User: The target is YolD-like protein: MARNQRLVTDLDFQEAVEKQAAVRVFKDDHMVDSNAVVLRYSEKTVVVQTRVSDLTYYDRETCEFFEMKK

The starting antibody Fv, numbered sequentially along each chain, is: VH: QVQLQQSGPRLVRPSQTLSLTCAISGDSVTNTGKSWSWIRQSPSRGLEWLGRTYYRSSWKDDYAVSVKSRITVNPDTSRNQFTLQLNSVTPEDTALYYCARLNPYSIDEERYRSYWGQGTLVTVSS VL: QSALTQPASVSGSPGQSITISCTGTSSVNIGIYAASWYQQHPDKAPKVLLYENSLRFSGVSSRFSGSKSGNTASLTISGLQAEDQADYHCSSVDSSYKLVFGGGTKLTVL

Predicted complex (target, then binder):
């Protein structure tokens, strides 16, 4: 089931951090991560946690982020 | 240019409520993406974050576990300020109190920049 | 309660380098949430120097550098100067995004 709540704006990412939202991450129309938690962000970068000690820095321009429902 | 100006009493008796006010200029307490904190500092505990209030479509708050049962942080949009109320104080609440705009969620320099009030030394003593 | 552990004091002579450590816990995990460093001179509010472990604010001297290894962050001050004498605080967040400060380190420049 596709999630339609795409994170685009700074406010979208700020709220995702604050509620510890899980996201799916797409690059070039391929899912590269799922159930990833948004930790922090900038204009160019979104940092996610996929496991207890695993971080990934995604390029905000080339990746798409979709909030997962609970 | 953002500035935070504190006011409030410097002496409070045990069991009373400590109330402090932080007036904001150069920004709005309702700006989304910002949060408005109270921090205190004492020789025995160092810097201690107490709590925050912030606006995201509705008002939210978040409090340190150690004071959660006694603390309230309230915005005042009409005066562009926010307040600390700490109930049932004891001498252990004696500290230098700061208000601050902090944003530990961002890795942008401008968003991460902190703004602090001048500090208010509050003594809790009979 | 989770805390960040710093040495209480450190000293050095002008021109030397010093390092201040900051170690987190499982709930205040610097490896995940990153650390920031504040400088505080007497009778002044803290001023942020570094964030995201190693990023310097504009206007902060390159003599200040930061690093992270596992759950420990380090602040290094090279070429010590008299004005570096201050309190230094590390900070991070816990898993509920509550802000946490270390106990602070008093730097004395002898």
């Amino acid at each position: 089931m596709a999630r339609n709540q795409r994170l685009v704006t700074d406010l979208d990412f700020q709220e995702a951090v604050e509620k510890q939202a899980a996201v799916r991450v797409f690059k070039d129309d391929h899912m590269v991560d799922s159930n990833a938690v948004v930790l922090r962000y900038s204009e160019k970068t979104v940092v996610v946690q996929t496991r207890v000690s695993d971080l990934t820095y995604y390029d905000r321009e080339t990746c798409e982020f979709f909030e997962m429902k609970k | 240019q953002v500035q935070l100006q504190q006011s409030g009493p410097r002496l409070v008796r045990p069991s009373q409520t400590l109330s402090l006010t932080c007036a904001i200029s150069g920004d709005s307490v309702t700006n989304t993406g910002k949060s408005w904190s109270w921090i205190r500092q004492s020789p025995s505990r160092g810097l201690e974050w107490l709590g925050r209030t912030y606006y995201r479509s509705s008002w939210k708050d978040d409090y340190a576990v150690s004071v959660k049962s006694r603390i309230t942080v309230n915005p005042d949009t009409s005066r562009n300020q926010f307040t600390l109320q700490l109930n049932s104080v004891t001498p252990e609440d004696t500290a230098l109190y700061y208000c601050a705009r902090l944003n530990p969620y961002s890795i942008d320099e401008e968003r991460y920049r902190s703004y602090w009030g001048q500090g208010t030394l509050v003594t809790v003593s009979s | 309660q989770s805390a960040l552990t710093q040495p209480a004091s450190v000293s050095g002579s002008p021109g030397q380098s010093i390092t201040i450590s900051c170690t987190g816990t499982s709930s205040v995990n610097i490896g995940i949430y990153a650390a920031s460093w504040y400088q505080q001179h007497p009778d002044k509010a803290p001023k942020v120097l570094l964030y995201e472990n190693s990023l310097r604010f504009s206007g902060v001297s390159s003599r200040f550098s930061g690093s992270k290894s596992g759950n420990t962050a380090s602040l290094t001050i090279s070429g010590l100067q008299a004005e570096d004498q201050a309190d230094y605080h590390c900070s991070s967040v816990d898993s509920s995004y509550k802000l946490v400060f270390g106990g602070g380190t008093k730097l004395t420049v002898l």

Model: Every structure and change in binding here is a computational prediction rather than a measurement.

User: Round 1 is VH K34Y+R111K. VH K34 in CDR-H1 has no stable contact, while VH R111 in CDR-H3 lies against target D10 and forms a salt bridge with it. What happens?

Model: Computed binding goes up, and this becomes the working design. The lysine keeps the salt bridge, the tyrosine makes no lasting contact, and VH Y105 gains a backbone hydrogen bond with target Y41. CDR-H3 may sit better, though neither mutation can be credited alone.

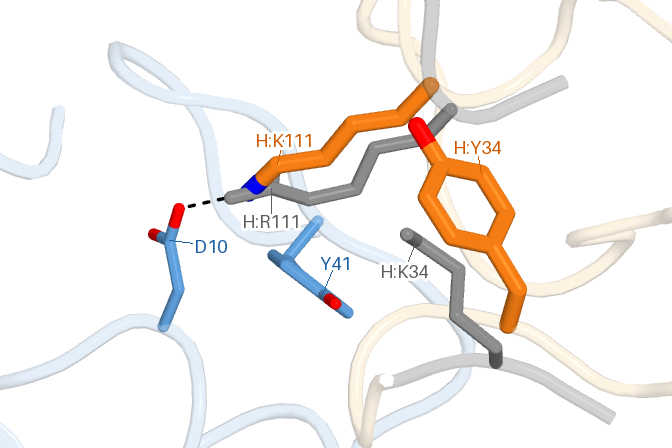
VH R111K+K34Y with target D10 and Y41, showing old side chains in gray, new ones in orange and target residues in blue. In every panel, a dashed line is a polar contact in that particular model; only those that persist from model to model count as bonds in the text.

User: Round 2 is VH R56K+D108L. VH R56 in CDR-H2 touches target E15 and salt-bridges E18. VH D108 in CDR-H3 contacts target S42 and E43, bonding to the E43 backbone despite the nearby negative charges of D10 and E43.

Model: Computed binding goes down sharply, with no reliable bound structure. The pair may disturb both the helix contact and the loop hydrogen bond.

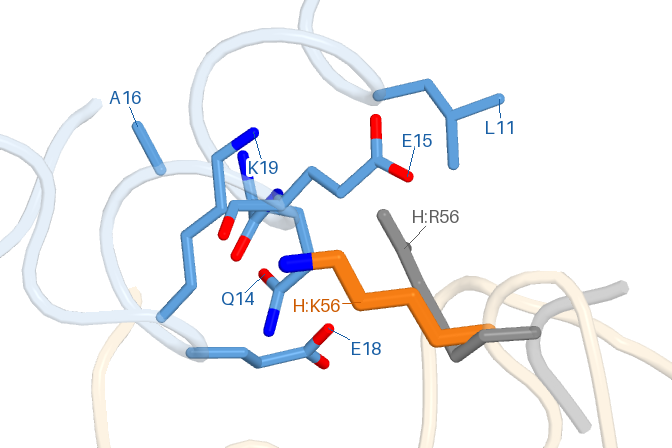
VH R56K overlaid on the earlier pose, near target E15 and E18.

User: What about round 3, VH T32E+R113K? VH T32 grazes target L11, and VH R113 has no stable contact.

Model: Computed binding holds about level, so the working design stays. VH E32 hydrogen-bonds to target Q14 through its backbone, with no evident net benefit.

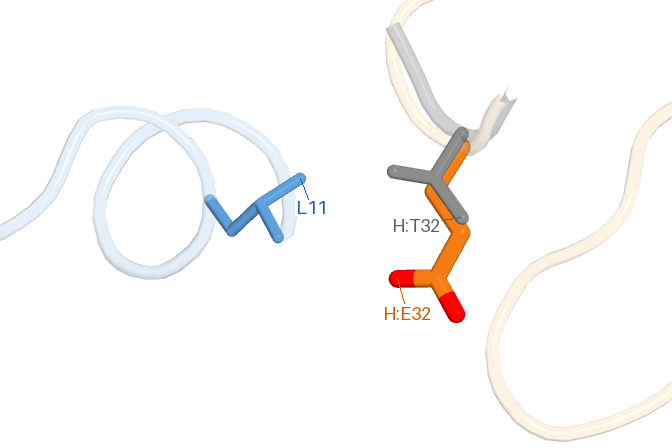
VH T32E beside target L11.

User: Round 4 is VH D108H + VL Y33E. The aspartate sits against target S42 and E43, while the CDR-L1 tyrosine brushes target L39 and R40.

Model: Computed binding goes far down. No dependable complex is predicted, so the contacts cannot show which mutation is responsible.

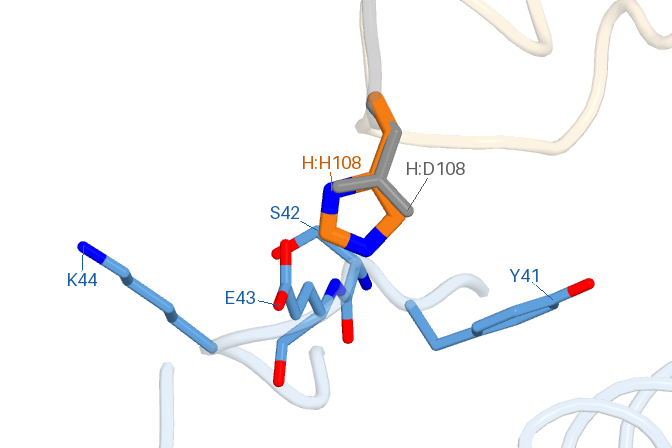
VH D108H overlaid on the earlier pose, near target S42 and E43.

User: Round 5 is VH N103T+D108N. It changes that same aspartate and a CDR-H3 asparagine that skims target Q14 and Y41.

Model: Computed binding goes down steeply, and the binder's placement is uncertain. Asparagine keeps roughly the shape of aspartate, so shape at VH 108 seems insufficient to preserve the interface in this pair.

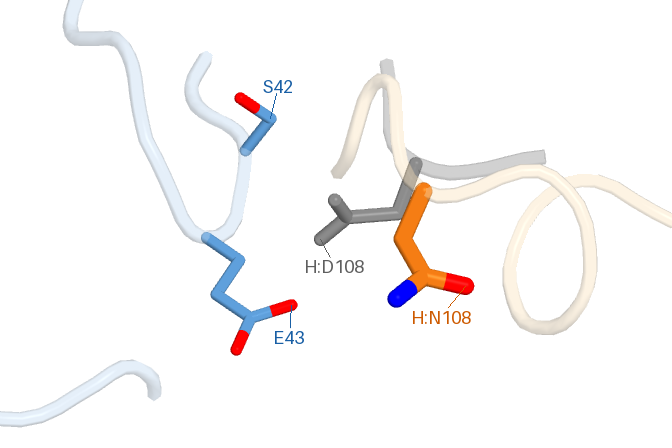
VH D108N superimposed on the earlier pose, beside target S42 and E43.

User: And round 6, VH R56G + VL Y33E? The arginine pairs with target E18, and the tyrosine lightly touches target L39 and R40.

Model: Down goes computed binding, by a wide margin and with no convincing complex. Glycine cannot form the salt bridge, a plausible cost, but the VL mutation may contribute too.

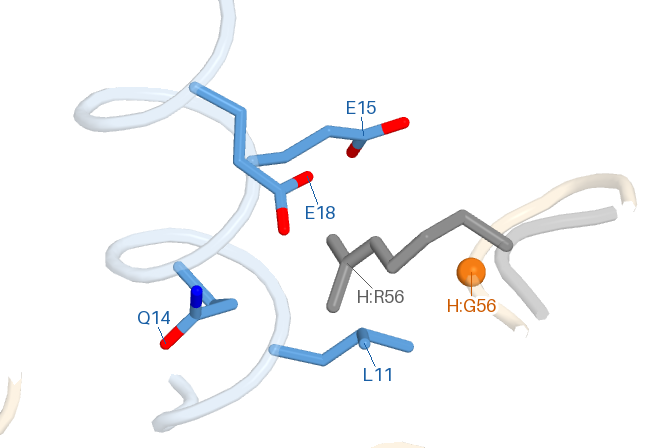
VH R56G overlaid on the earlier pose, near target E15 and E18.

User: Round 7 is VH D108S + VL Y33D, at the positions beside target S42 and E43 and target L39 and R40, respectively.

Model: Computed binding goes down heavily, leaving no trustworthy pose. An acid at VL 33 may be unwelcome despite the nearby target R40, but each comes with a second mutation.

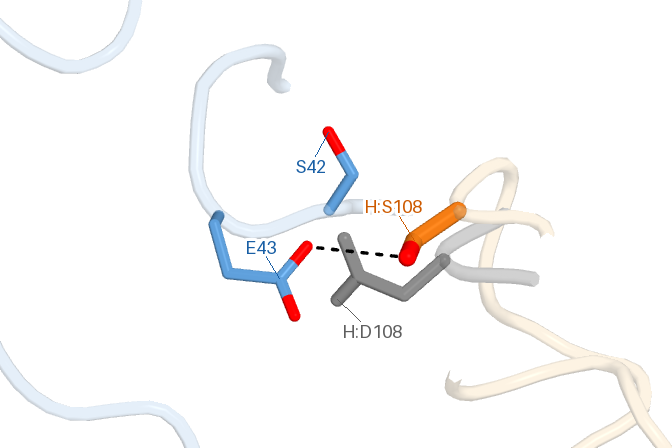
VH D108S with target S42 and E43.

User: Round 8 is VH I107V+D108N. VH I107 rests on target R40 and S42 and pairs backbones with target Y41, while the neighboring aspartate bonds to target E43.

Model: Although both changes are conservative, computed binding goes down greatly, and no clear pose emerges. This stretch of CDR-H3 seems sensitive, perhaps because it aligns the loop with the target strand.

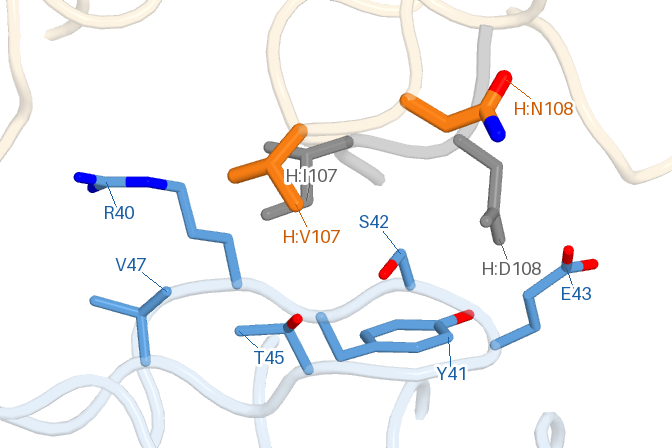
VH I107V+D108N with target R40, Y41, S42 and E43.

User: Round 9 is VH Y105N+I107F. VH Y105 covers target Q14, V17 and E18 on the helix, and VH I107 lies on target R40 and S42. Both bond to the target Y41 backbone.

Model: Computed binding goes up, and both mutations enter the working design. The backbone bonds survive, and VH F107 spreads across target R40, Y41, S42, T45 and V47. VH N105 gives up target E18, while VH K111 settles against target D10 and Y41. The ring's broader coverage of the strands probably drives the gain, though it is not tested alone.

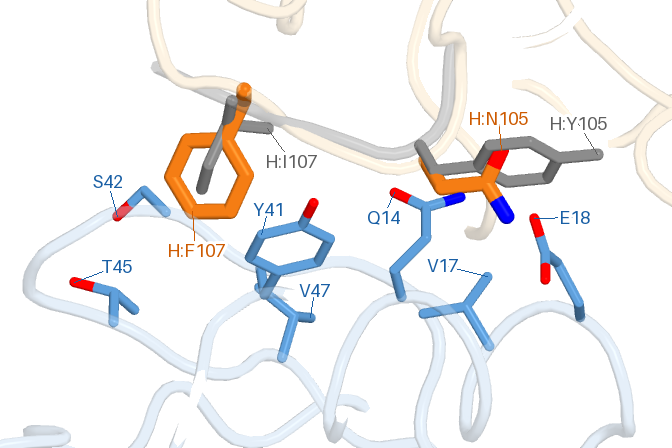
VH I107F+Y105N with target Q14, V17, Y41, T45 and V47.

User: Round 10 is VH F107N + VL S96Y. The phenylalanine covers that strand patch, and the CDR-L3 serine just reaches target Q20.

Model: Computed binding goes down a long way. VH N107 keeps the target Y41 bond and adds one to the S42 backbone, but its packing shrinks to target R40. VL Y96 finds no stable partner. An extra hydrogen bond apparently cannot replace the ring's buried surface.

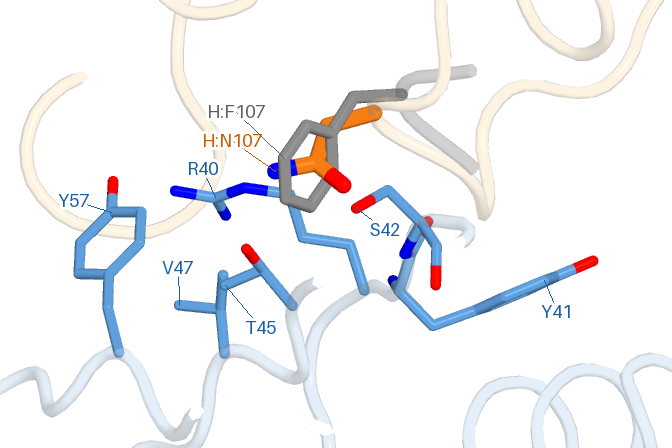
VH F107N with target R40, Y41, S42, T45 and V47.

User: How about round 11, VL I32T+E52D? VL I32 nestles among target L39, Q49, S53 and L55, with a backbone bond to R40. VL E52 in CDR-L2 lies against target R40, salt-bridges it and hydrogen-bonds to Y57.

Model: Computed binding goes down. The backbone bond and salt bridge to target R40 remain, but VL T32 packs only against target L39, and VL D52 loses target Y57. Both smaller side chains probably lack the reach this surface favors.

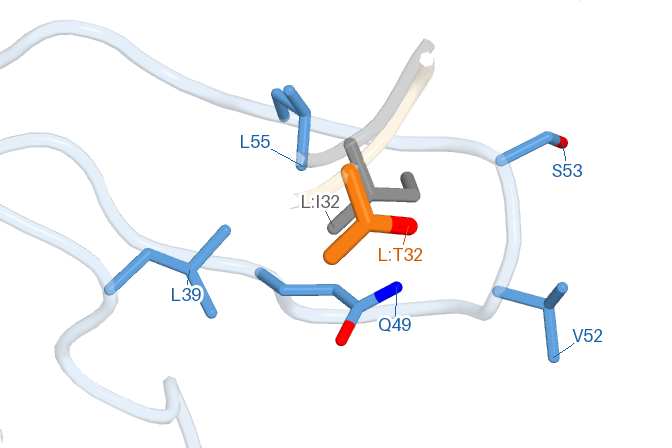
VL I32T with target L39, Q49, S53 and L55.

User: Round 12 is VH G33L+N105Y. The CDR-H1 glycine grazes target Q14. The asparagine contacts target Q14 and V17 and the Y41 backbone.

Model: With this pair computed binding goes up, making it the working design. VH L33 forms a backbone hydrogen bond to target Q14. VH Y105 regains target E18, although VH R56 stops packing against that residue. Fuller coverage of the helix may explain the gain, and either mutation could contribute.

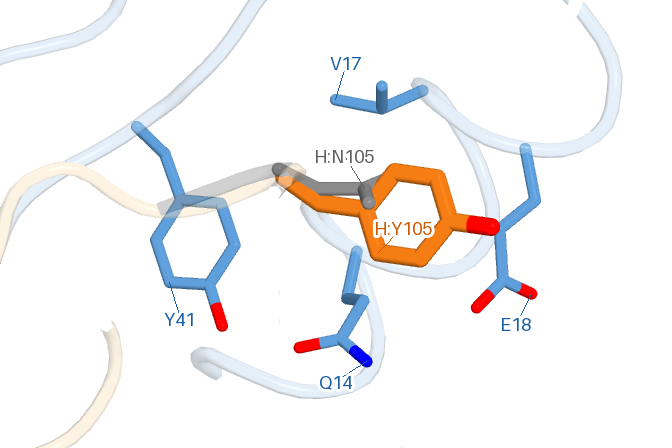
VH N105Y with target Q14, V17, E18 and Y41.

User: Round 13 is VH Y105F + VL A34K. The tyrosine spans target Q14, V17 and E18, and the alanine skims target R40.

Model: Computed binding goes down sharply. VH F105 loses the helix and the target Y41 bond, only brushing target L39 and R40, and VL E52 loses its bond to target Y57. The missing hydroxyl, or a positive charge near target R40, may shift the binder.

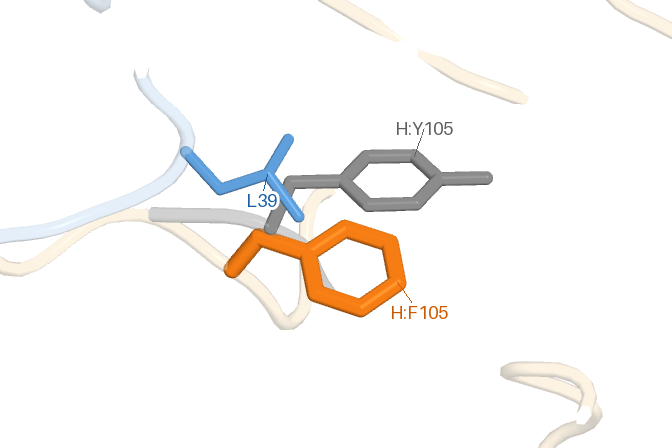
VH Y105F near target L39, with the old binder overlaid on the new pose.

User: Round 14 is VH D108K+K111H. The aspartate touches target S42 and E43 near D10. The lysine salt-bridges target D10 and rests on Y41.

Model: Computed binding is essentially unchanged, and the pair is not kept. VH K108 takes over the salt bridge to target D10, while VH H111 contacts target D10 and hydrogen-bonds to Y41. Aspartate is therefore not essential at VH 108, and the relocated positive charge may compensate for what is lost.

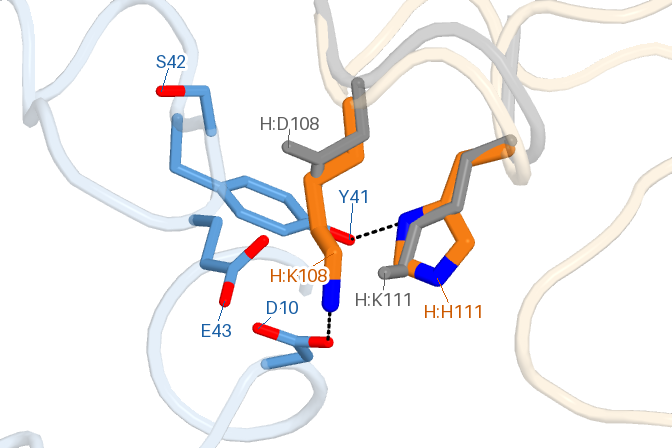
VH D108K+K111H with target D10, Y41, S42 and E43.

User: What of round 15, VH L33T+F107Q? The leucine's backbone bonds to target Q14, and the phenylalanine covers the strands around target Y41 and V47.

Model: Computed binding goes far down, without a credible bound structure. As with asparagine, a polar amide at VH 107 is probably a poor substitute for the ring.

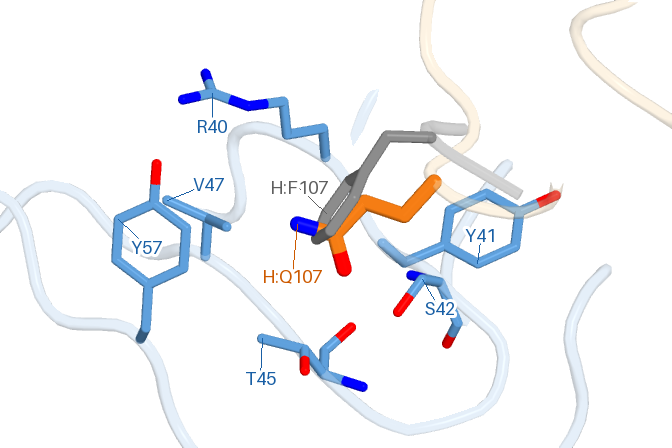
VH F107Q overlaid on the earlier pose, near target R40, Y41, T45 and V47.

User: Round 16 is VH R56I+S106Y. The arginine meets target E15 and E18. The CDR-H3 serine lies against target Y41 and bonds to its backbone.

Model: Computed binding goes down steeply, and the pose is unresolved. Isoleucine cannot pair with the acidic helix, and tyrosine may be too bulky beside the strand.

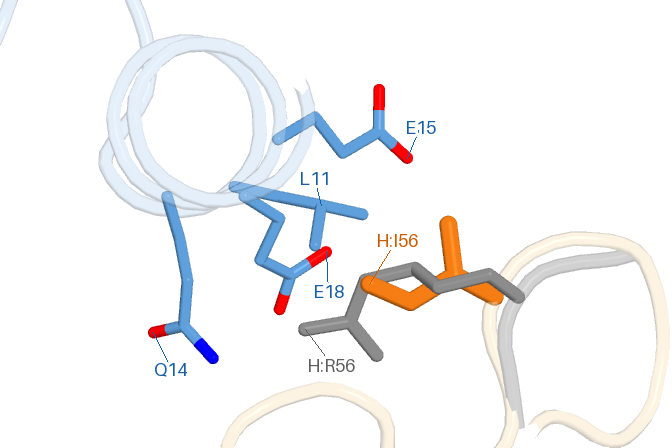
VH R56I superimposed on the earlier pose, near target E15 and E18.

User: Round 17 is VH T32H + VL Y33A. Both make only glancing contacts, the threonine with target L11 and Q14, the tyrosine with target L39 and R40.

Model: Computed binding hardly moves, so the working design stands. VH H32 packs against target L11 and VH R56 gains a salt bridge to target E15, but VH L33 and VL Y97 lose hydrogen bonds. Gains and losses may cancel. The VL 33 ring seems dispensable, which points to the added acid or the partner mutations in the earlier losses.

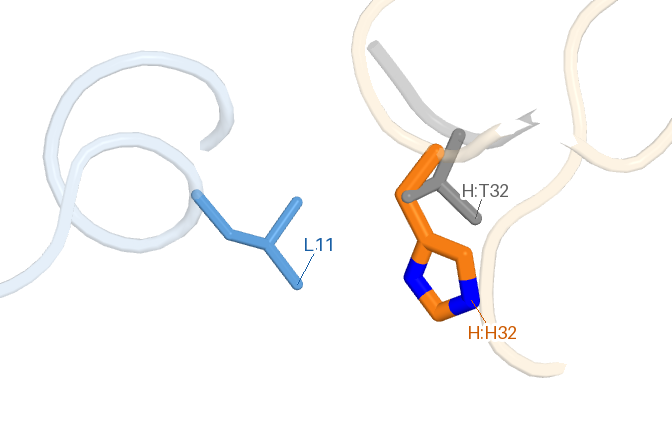
VH T32H beside target L11.

User: Round 18 is VH Y105F+S106D. The tyrosine covers target Q14, V17 and E18, and both residues bond to the target Y41 backbone.

Model: Computed binding goes down greatly. Both bonds disappear, VH F105 retains only target V17, and VH D106 scarcely reaches target Y41 and S42. Both variants with phenylalanine here lose the backbone bond, hinting that the tyrosine hydroxyl helps seat the loop, though the new aspartate could also dislodge it.

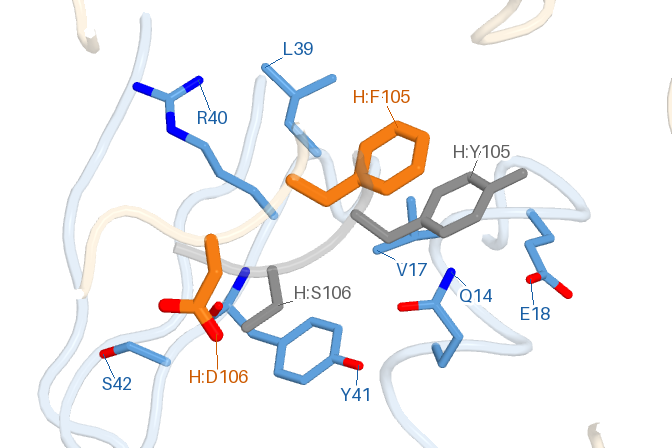
VH Y105F+S106D with target Q14, V17, E18, Y41 and S42.

User: Which design ranks highest, and what does this target want from a binder?

Model: The round 12 design ranks highest, with computed binding far above the start. It carries VH G33L+K34Y+I107F+R111K and an unchanged VL: VH: QVQLQQSGPRLVRPSQTLSLTCAISGDSVTNTLYSWSWIRQSPSRGLEWLGRTYYRSSWKDDYAVSVKSRITVNPDTSRNQFTLQLNSVTPEDTALYYCARLNPYSFDEEKYRSYWGQGTLVTVSS VL: QSALTQPASVSGSPGQSITISCTGTSSVNIGIYAASWYQQHPDKAPKVLLYENSLRFSGVSSRFSGSKSGNTASLTISGLQAEDQADYHCSSVDSSYKLVFGGGTKLTVL

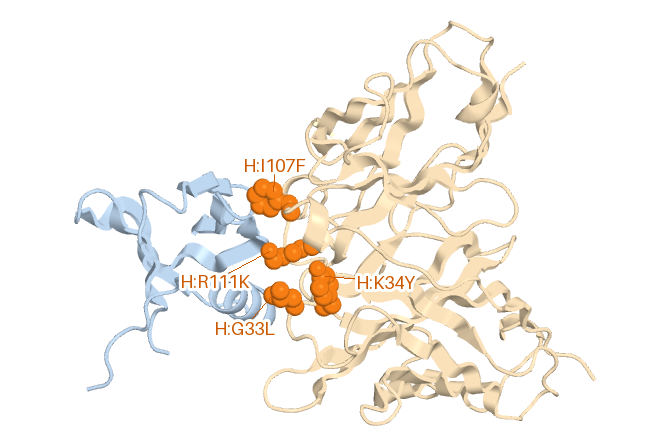
The whole final complex, with the target pale blue, the binder pale orange and side chains that differ from the start as orange spheres.

The predictions favor a CDR-H3 that pairs its backbone with target Y41. Around that pairing they prefer phenylalanine at VH 107 to cover the strands, tyrosine at VH 105 against the helix, and a small serine between them. They also favor complementary charges: a CDR-H3 lysine for target D10, VH R56 for target E18, and VL E52 for target R40. Hydrophobic VL I32 fills the patch at target L39 and L55.

They disfavor polar amides at VH 107, phenylalanine at VH 105, bulk or charge at VH 106, replacing VH R56, and shrinking VL 32 and 52. Acids at VL 33 and lysine at VL 34 also accompany large predicted losses, as does replacing VH D108, except in VH D108K+K111H. Every round changes two residues, so each single-position preference remains an inference.